The surface that this binder covered was mostly helical, with a patch of hydrophobic and aromatic side chains bordered by charged residues and by loops near both ends of the target chain. The target was a carboxymuconolactone decarboxylase-like domain-containing protein from Gammaproteobacteria, and the sequence used may represent just one domain of it.

Target sequence: MQKRIDISGLQTKAIEAMMGLENYVSGSELPATLKELIKLRASMINNCAYCIQMHTPVAQQSGITVQRLMALAAWQESPLFSDVECAVLAMTDEMTLIADQGLPEATYNRCIELLGETATAQCMMQIVTINAWNRIAISTKMEHAS

The binder was a helical miniprotein of 83 residues.

Starting binder sequence: DDLDEAEDLLQRLLRNPSNDDLERFAATMRRVFRDHGASKEMQELFEKELKIALNSDDDDGSRIYSFLDVFGFPFYSLRRRAQ

Predicted structure:
Amino acid sequence: MQKRIDISGLQTKAIEAMMGLENYVSGSELPATLKELIKLRASMINNCAYCIQMHTPVAQQSGITVQRLMALAAWQESPLFSDVECAVLAMTDEMTLIADQGLPEATYNRCIELLGETATAQCMMQIVTINAWNRIAISTKMEHAS
Amino acid sequence: DDLDEAEDLLQRLLRNPSNDDLERFAATMRRVFRDHGASKEMQELFEKELKIALNSDDDDGSRIYSFLDVFGFPFYSLRRRAQ
């Protein structure tokens, strides 16, 4: 496979900017399981193998069972996710595929109802952050040794 | 070799974070950065953020995970380049 540019070697300030986003999301009050569901679902939609491999062990450590991890691919048809988790997964899907229809009003209002403004904003920023990593990893063809 | 050792420690930290293993990872990464010509700015950023992660009162390991999310990327970039 042909090597692409190495953003981290070329642009230390870009890595520093990513650390700023990571410091924000790590400091958010969201449950660890919810953060990991967001990261893995967005990574599945974007087909980011690097990010899936990086985040799967962390998700398991947070207490997400293998059955829930596998069901995440079809979460809408699964009884394994709470109302809060389903609202956040819907927002994850819609914000990841933002060009399709934006973030529909029904999804936004449901997240506000279940989480409130602060936690909804934190979810939005977690979604933005993982999508940025997905885009960087895919565009530079980053590999994760298994 | 140092690349294999750093990767083993990174994977171990993702499964079970601890300050002891983070210190071992950092010692190995310092050698990796030096030997593979990482910029002075990257090395300084690494040390700054490492100190923050080690000094965090972090019950669930979230600061270590965020540190690894960021510095896994330059590590895997260097590993790819060394091939």

All complexes described here were modelled, and all binding outcomes were predictions rather than measurements.

At the start, the binder's third helix lay along target T12, I15, E16 and M19. Its fourth helix crossed target E22, Y50 and W133 and reached the terminal loops, while its first helix met target M54, P57 and V58. Each variant was built on the best design so far, the incumbent, and compared with it. Mutations always refer to the binder.

## Variant 1: L45D

L45D was a predicted loss for binding. In the third helix, L45 had rested against target I15 and E16. The aspartate touched target E16 and M19 but no longer I15, and binder V70 lost its contact with target W133. Giving up a hydrophobic contact while placing a negative charge beside a glutamate probably explained the loss. The starting design remained the incumbent.

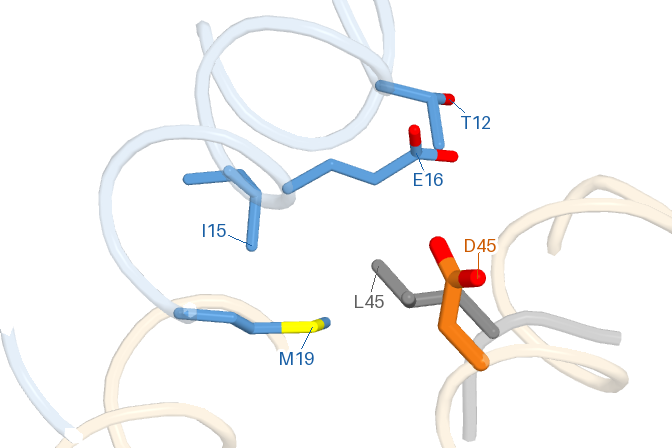
L45D is shown with the old side chain in gray, the new one in orange, and target T12, I15, E16 and M19 in blue. The close-ups each come from a single predicted structure, whose polar contacts are dashed; some don't hold up in repeat predictions, and the text doesn't count them.

## Variant 2: E49D/F71L/Y76S

Incorporating E49D/F71L/Y76S was predicted to reduce affinity sharply. Binder E49 had touched target M19, Y76 had lain against target Y50 and H144, and F71 had had no consistent partner on the target. The variant could not be placed reliably, so its contacts were unknown. All three side chains became smaller, which may have stripped both the interface and the binder's own packing, but no single mutation could be blamed. None was kept.

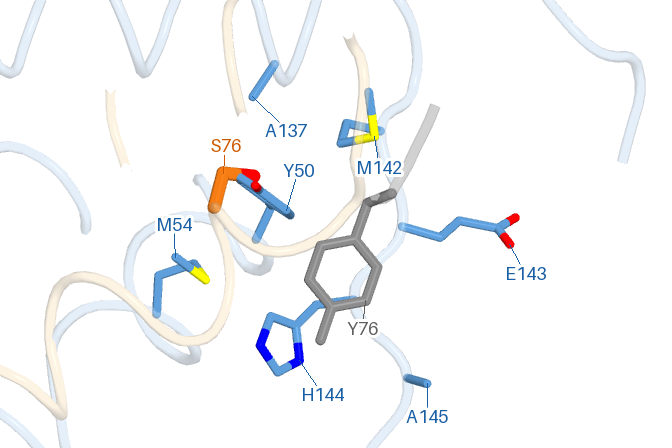
Y76S is shown near target Y50, M142 and H144, with the variant laid onto the earlier design's pose.

## Variant 3: S66A/Y76H/R81Q

Applied to this binder, S66A/Y76H/R81Q was predicted to be beneficial for binding. All three positions lay in the fourth helix. A66 stayed against target E22 but lacked the serine's hydrogen bond to that residue's backbone. H76 preserved the contacts with target Y50 and H144 and added a hydrogen bond to Y50. Q81 gave up the salt bridge to target D6 and only grazed K3 and D6.

Histidine offers a flat ring with hydrogen-bonding nitrogens, a plausible match for a tyrosine, and alanine favors helices. Either might have outweighed the lost polar interactions, though their effects were not separated. This variant became the incumbent.

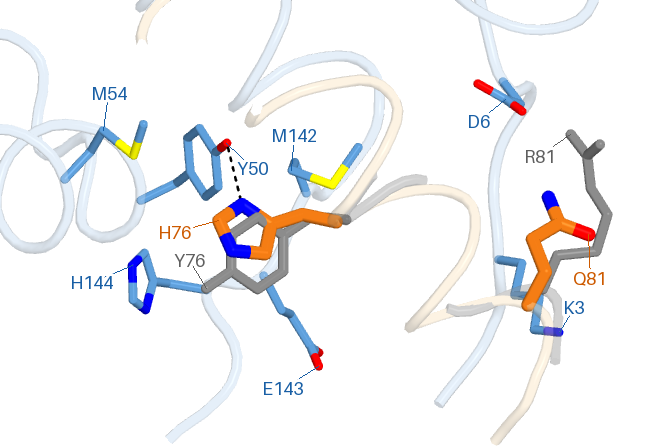
Y76H and R81Q are shown with target K3, D6, Y50 and H144.

## Variant 4: M42L/S62D

The M42L/S62D variant performed worse than the incumbent in the prediction. Binder M42 had reached target S8, T12 and I15, whereas the shorter, branched leucine only brushed S8 and T12. Position 62 exchanged a marginal contact with target S26 for a salt bridge to target K35. The lost methionine packing may have mattered more than the new charge pair, since salt bridges exposed to water often contribute little. Both mutations were discarded.

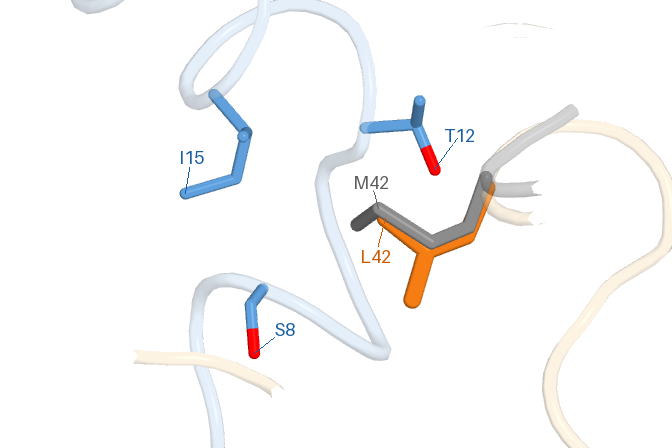
M42L is shown with target S8, T12 and I15.

## Variant 5: S62E/S77W

S62E/S77W was a large predicted loss for binding. Binder S62 had scarcely met target S26, while S77 had formed a hydrogen bond to target D6. No dependable binding arrangement emerged for the variant. A bulky tryptophan could have crowded the target's N-terminal loop, although the glutamate could not be cleared of a role. The incumbent stood.

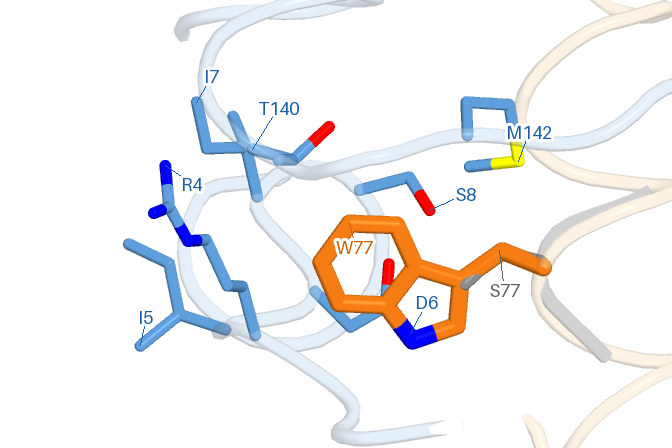
S77W is shown near target D6, S8 and M142, with the variant laid onto the earlier design's pose.

## Variant 6: D69T

Incorporating D69T was predicted to boost affinity. In the fourth helix, D69 had formed a salt bridge with target K39 but also sat close to the negatively charged target E22. Threonine gave up the bridge, stayed against E22 and gained contact with target W133. Removing the repulsion and offering a partly nonpolar side chain to the tryptophan apparently outweighed the lost charge pair. As this mutation came alone, the gain could be assigned to it, and it joined the incumbent.

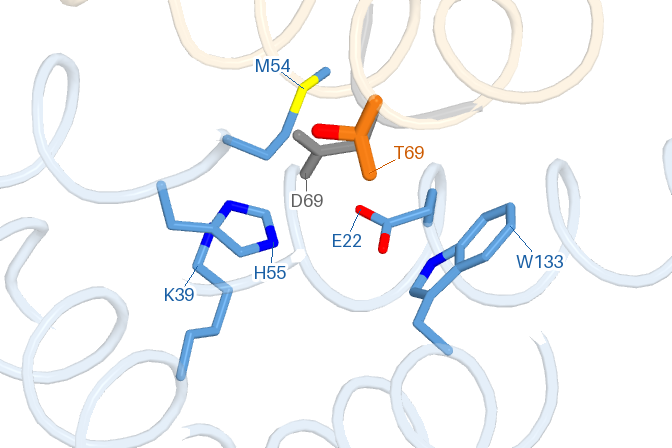
D69T is shown with target E22, K39 and W133.

## Variant 7: M42L/F46G/S62D

M42L/F46G/S62D was predicted to be detrimental to binding. Of the methionine's partners, target S8, T12 and I15, L42 retained only T12. D62 merely skimmed target S26 and K35, and position 46 had no regular target contact before or after. Thinner packing at 42 was again a plausible cause, and glycine may also have weakened the third helix. The variant was set aside.

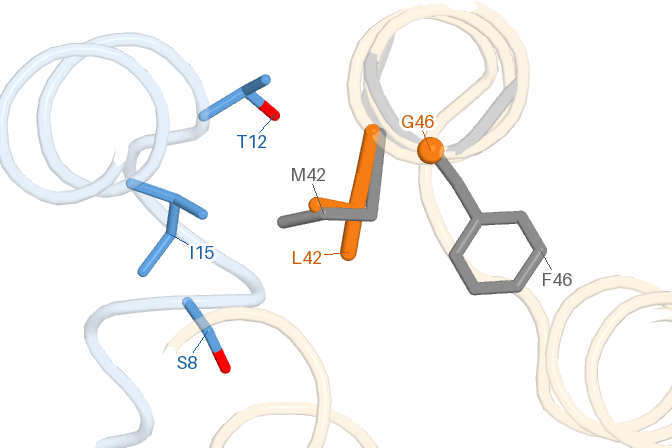
M42L and F46G are shown with target S8, T12 and I15.

## Variant 8: R80Q

The R80Q variant was predicted to perform on par with the incumbent. Near the end of the fourth helix, R80 had hydrogen-bonded to the backbone of target R4, T140 and K141 and touched E143. Q80 bonded to the backbone of target K141 and E143, and its own backbone bonded to target K3. Backbone groups can pair with neutral as well as charged donors, which may explain why the positive charge was dispensable. With no gain, R80 stayed.

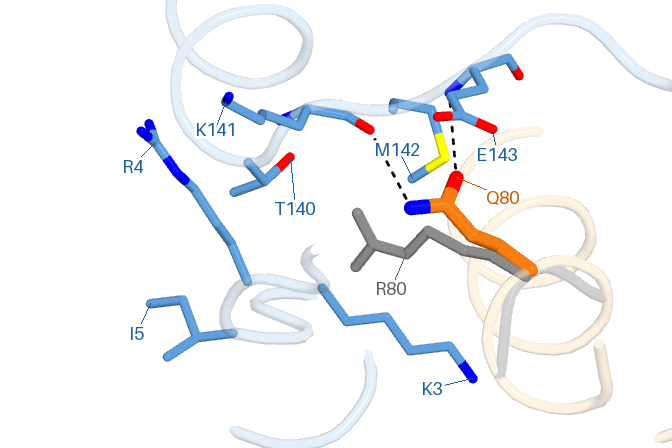
R80Q is shown with target K3, R4, T140, K141 and E143.

## Variant 9: H36N/E41R

H36N/E41R was a large loss for predicted binding. Position 36, in the second helix, made no lasting target contact in either form. Binder E41 had lain against target T12, whereas R41 formed a salt bridge with target E16. Elsewhere, binder L14 lost contact with target M54, and H76 lost its hydrogen bond to target Y50. These distant losses suggested that the binder had shifted at a cost the new bridge did not repay. Neither mutation was retained.

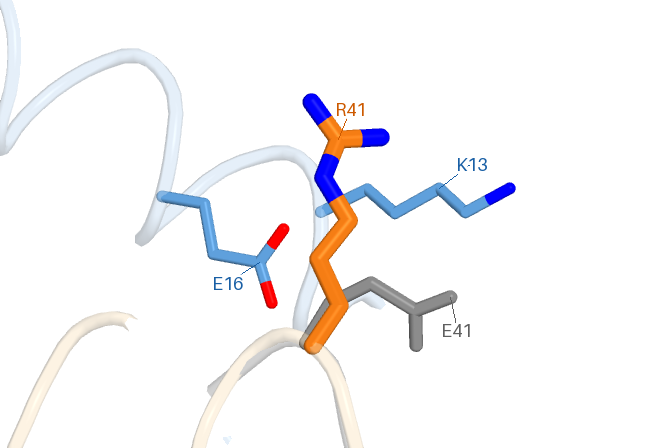
E41R is shown with target K13 and E16, with the old binder laid onto the new pose.

## Variant 10: R63H/H76M/Q81Y

Incorporating R63H/H76M/Q81Y was expected to reduce affinity greatly. M76 touched target Y50, M142 and E143 but lacked the histidine's hydrogen bond to Y50. In the incumbent's model, Q81 had hydrogen-bonded to target D6 and, through its backbone, to K3, whereas Y81 simply leaned on K3. Position 63 remained peripheral, near target S26, and binder S39 lost its hydrogen bond to target T12. The combined loss of polar contacts was a reasonable explanation, and the incumbent was unchanged.

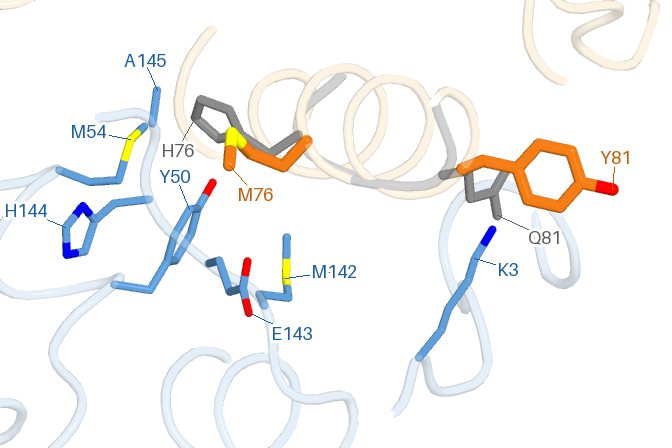
H76M and Q81Y are shown with target K3, Y50, M142 and E143.

## Variant 11: E41R/M42L/S62D

Applied to the incumbent, E41R/M42L/S62D was predicted to be strongly detrimental. Binder E41 and M42 had together covered target T12, with M42 extending to S8 and I15, while S62 had lain at the fringe near target S26. The variant's position on the target was too uncertain for contacts to be read. Each mutation had already appeared in an unfavorable combination, and E41R in a severely unfavorable one, but their individual shares remained unknown. All were dropped.

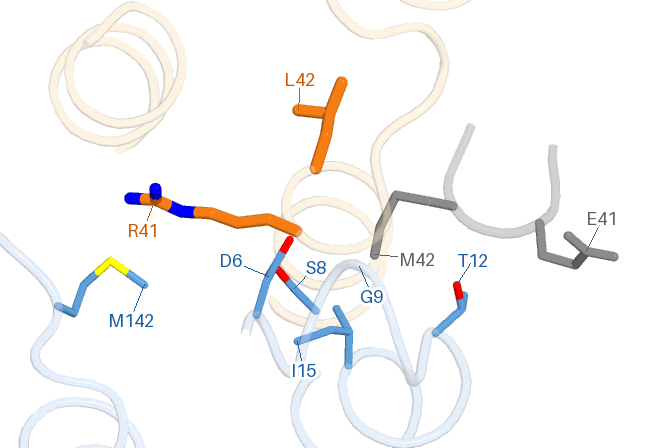
M42L and E41R are shown near target S8, T12 and I15, with the variant laid onto the earlier design's pose.

## Variant 12: I52A/P74V

The I52A/P74V variant performed better than the incumbent in the prediction. Position 52 had no persistent target contact with either side chain. V74 kept the proline's contact with target S8 and added I15. Meanwhile, binder F73 lost contact with target A137, S77 and Q81 lost their hydrogen bonds to target D6, and Q81 settled against D6 instead.

Valine extended the hydrophobic contact and restored a backbone NH group within the fourth helix, which proline cannot supply. That made P74V an attractive explanation, although I52A could have helped indirectly. Both entered the incumbent.

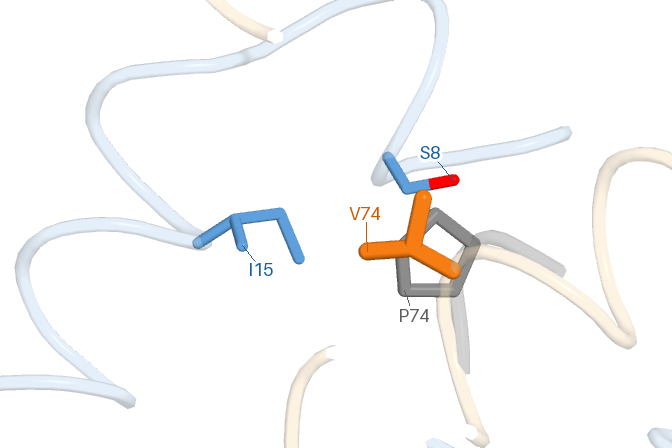
P74V is shown with target S8 and I15.

## Variant 13: E7L

E7L was binding-neutral in the prediction. Glutamate and leucine at this first-helix position both touched target A145. Binder F73 gained a backbone hydrogen bond to target Y50, while H76 traded its bond to Y50 for one to the backbone of A145, and V74 lost contact with target I15. These changes may have cancelled, and a site beside the target's C-terminal residue seemed to offer little reward for hydrophobicity. E7 was kept.

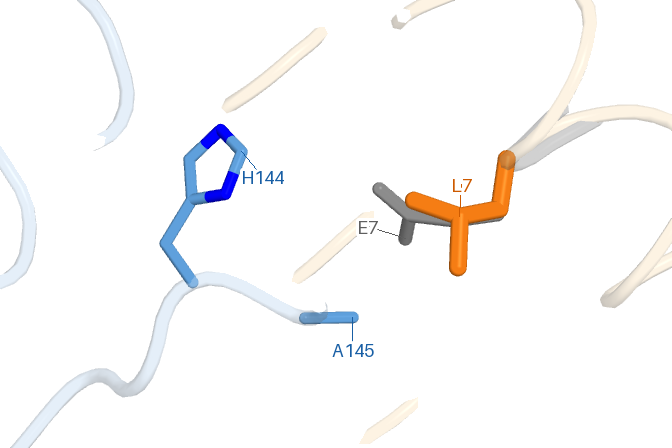
E7L is shown with target H144 and A145.

## Variant 14: V70L/H76N

Incorporating V70L/H76N was predicted to reduce affinity. Binder V70 had contacted target M19, E22 and W133, while the larger leucine reached I15, M18, M19 and W133. N76 preserved the hydrogen bond to target Y50 but lost H144. Binder V74 lost target I15, although F73, S77 and R80 gained contacts with target Y50, M142 and Q2, respectively.

Leucine may have displaced neighboring packing, or asparagine may have missed the surface that a ring provides. The contacts did not settle the matter, and the variant was rejected.

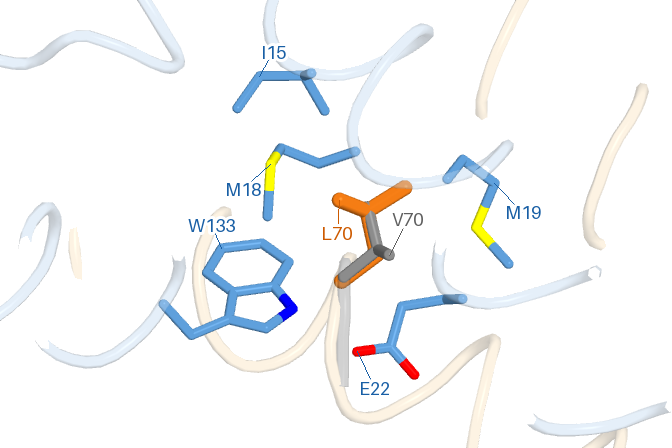
V70L is shown with target I15, M18, M19, E22 and W133.

## Variant 15: E41L/N55E/S62A

E41L/N55E/S62A was predicted to be neutral for binding. L41 touched target T12 as the glutamate had, position 55 still had no stable target partner, and A62 remained only lightly in touch with target S26. The similar contacts fitted the similar outcome. They also suggested that position 41 did not need a negative charge, even though both variants carrying arginine there had fared very poorly. The incumbent was retained.

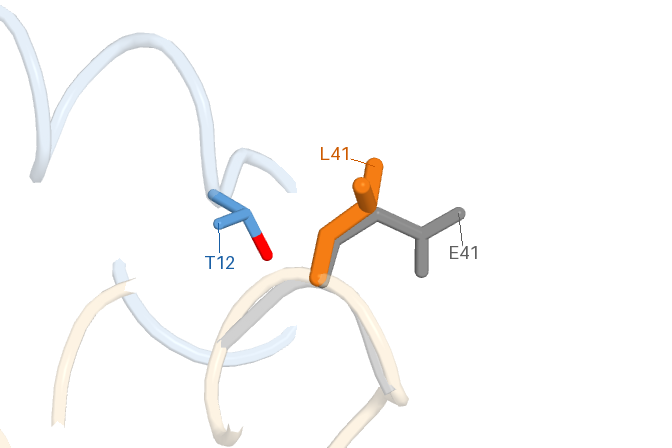
E41L is shown with target T12.

## Variant 16: Y65D/V74P/Q81R

The Y65D/V74P/Q81R variant was predicted to perform worse than the incumbent. Binder Y65 had rested on target V58, which the small, charged aspartate hardly reached. P74 kept target S8 but lost I15, and R81 kept the backbone hydrogen bond to target K3 but lost contact with D6. Binder L45, F73 and S77 gained contacts with target T12, A137 and D6, respectively, while E49 lost a hydrogen bond to target N23. Reduced hydrophobic contact at 65 and 74 was a likely cause, though neither was isolated. These mutations were not adopted.

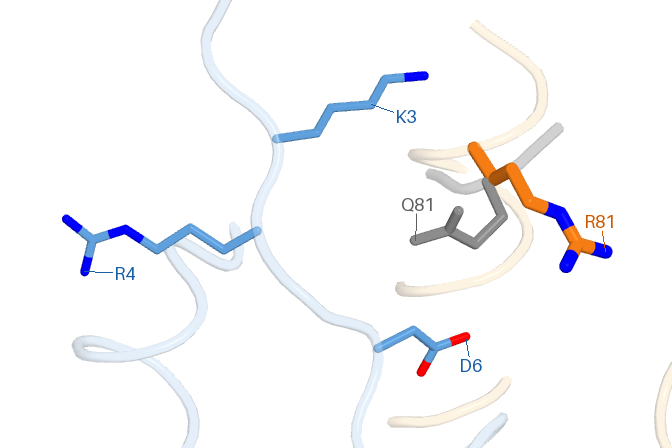
Q81R is shown with target K3, R4 and D6.

## The best design

The overall best was variant 12, which carried I52A/S66A/D69T/P74V/Y76H/R81Q relative to the start. Its predicted binding was far better than that of the starting design, and its interface was modelled with confidence.

Final binder sequence: DDLDEAEDLLQRLLRNPSNDDLERFAATMRRVFRDHGASKEMQELFEKELKAALNSDDDDGSRIYAFLTVFGFVFHSLRRQAQ

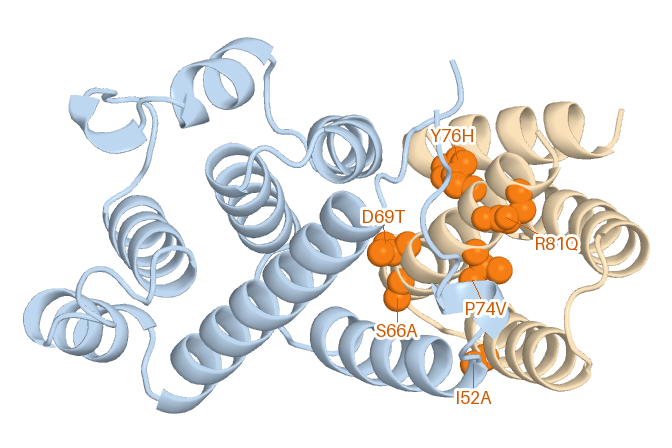
The whole final complex is shown with the target in pale blue, the binder in pale orange, and side chains that differ from the start as orange spheres.

## What the predictions favored

The predictions favored a fourth helix that presented largely nonpolar side chains to the center of the site. Binder F73, which was never mutated, lay among target I15, Y50, W133, I136 and M142, flanked by the compact V70 and V74. The clearest gain came at position 69, where a small, uncharged threonine suited target E22 and W133 better than aspartate. Alanine sufficed at 66, and the best design had a ring capable of hydrogen bonding at 76, beside target Y50 and H144.

Around this center, the predictions favored keeping hydrophobic M42 and L45 against target I15, and Y65 against target V58, which the unchanged L14 also covered. Toward the target's terminal loops, they favored retaining polar residues: a small serine at 77, arginine or glutamine at 80, and glutamine at 81. Leucine at 7 or 41 brought no evident benefit.

The main thing to avoid was negative charge at 45 or 69, beside target E16 or E22. Arginine at 41, leucine at 42, an acid at 62, proline at 74 and tryptophan at 77 were also suspect, though each was only changed together with other positions. Across these variants, the predictions tended to favor close, uncharged packing over added salt bridges.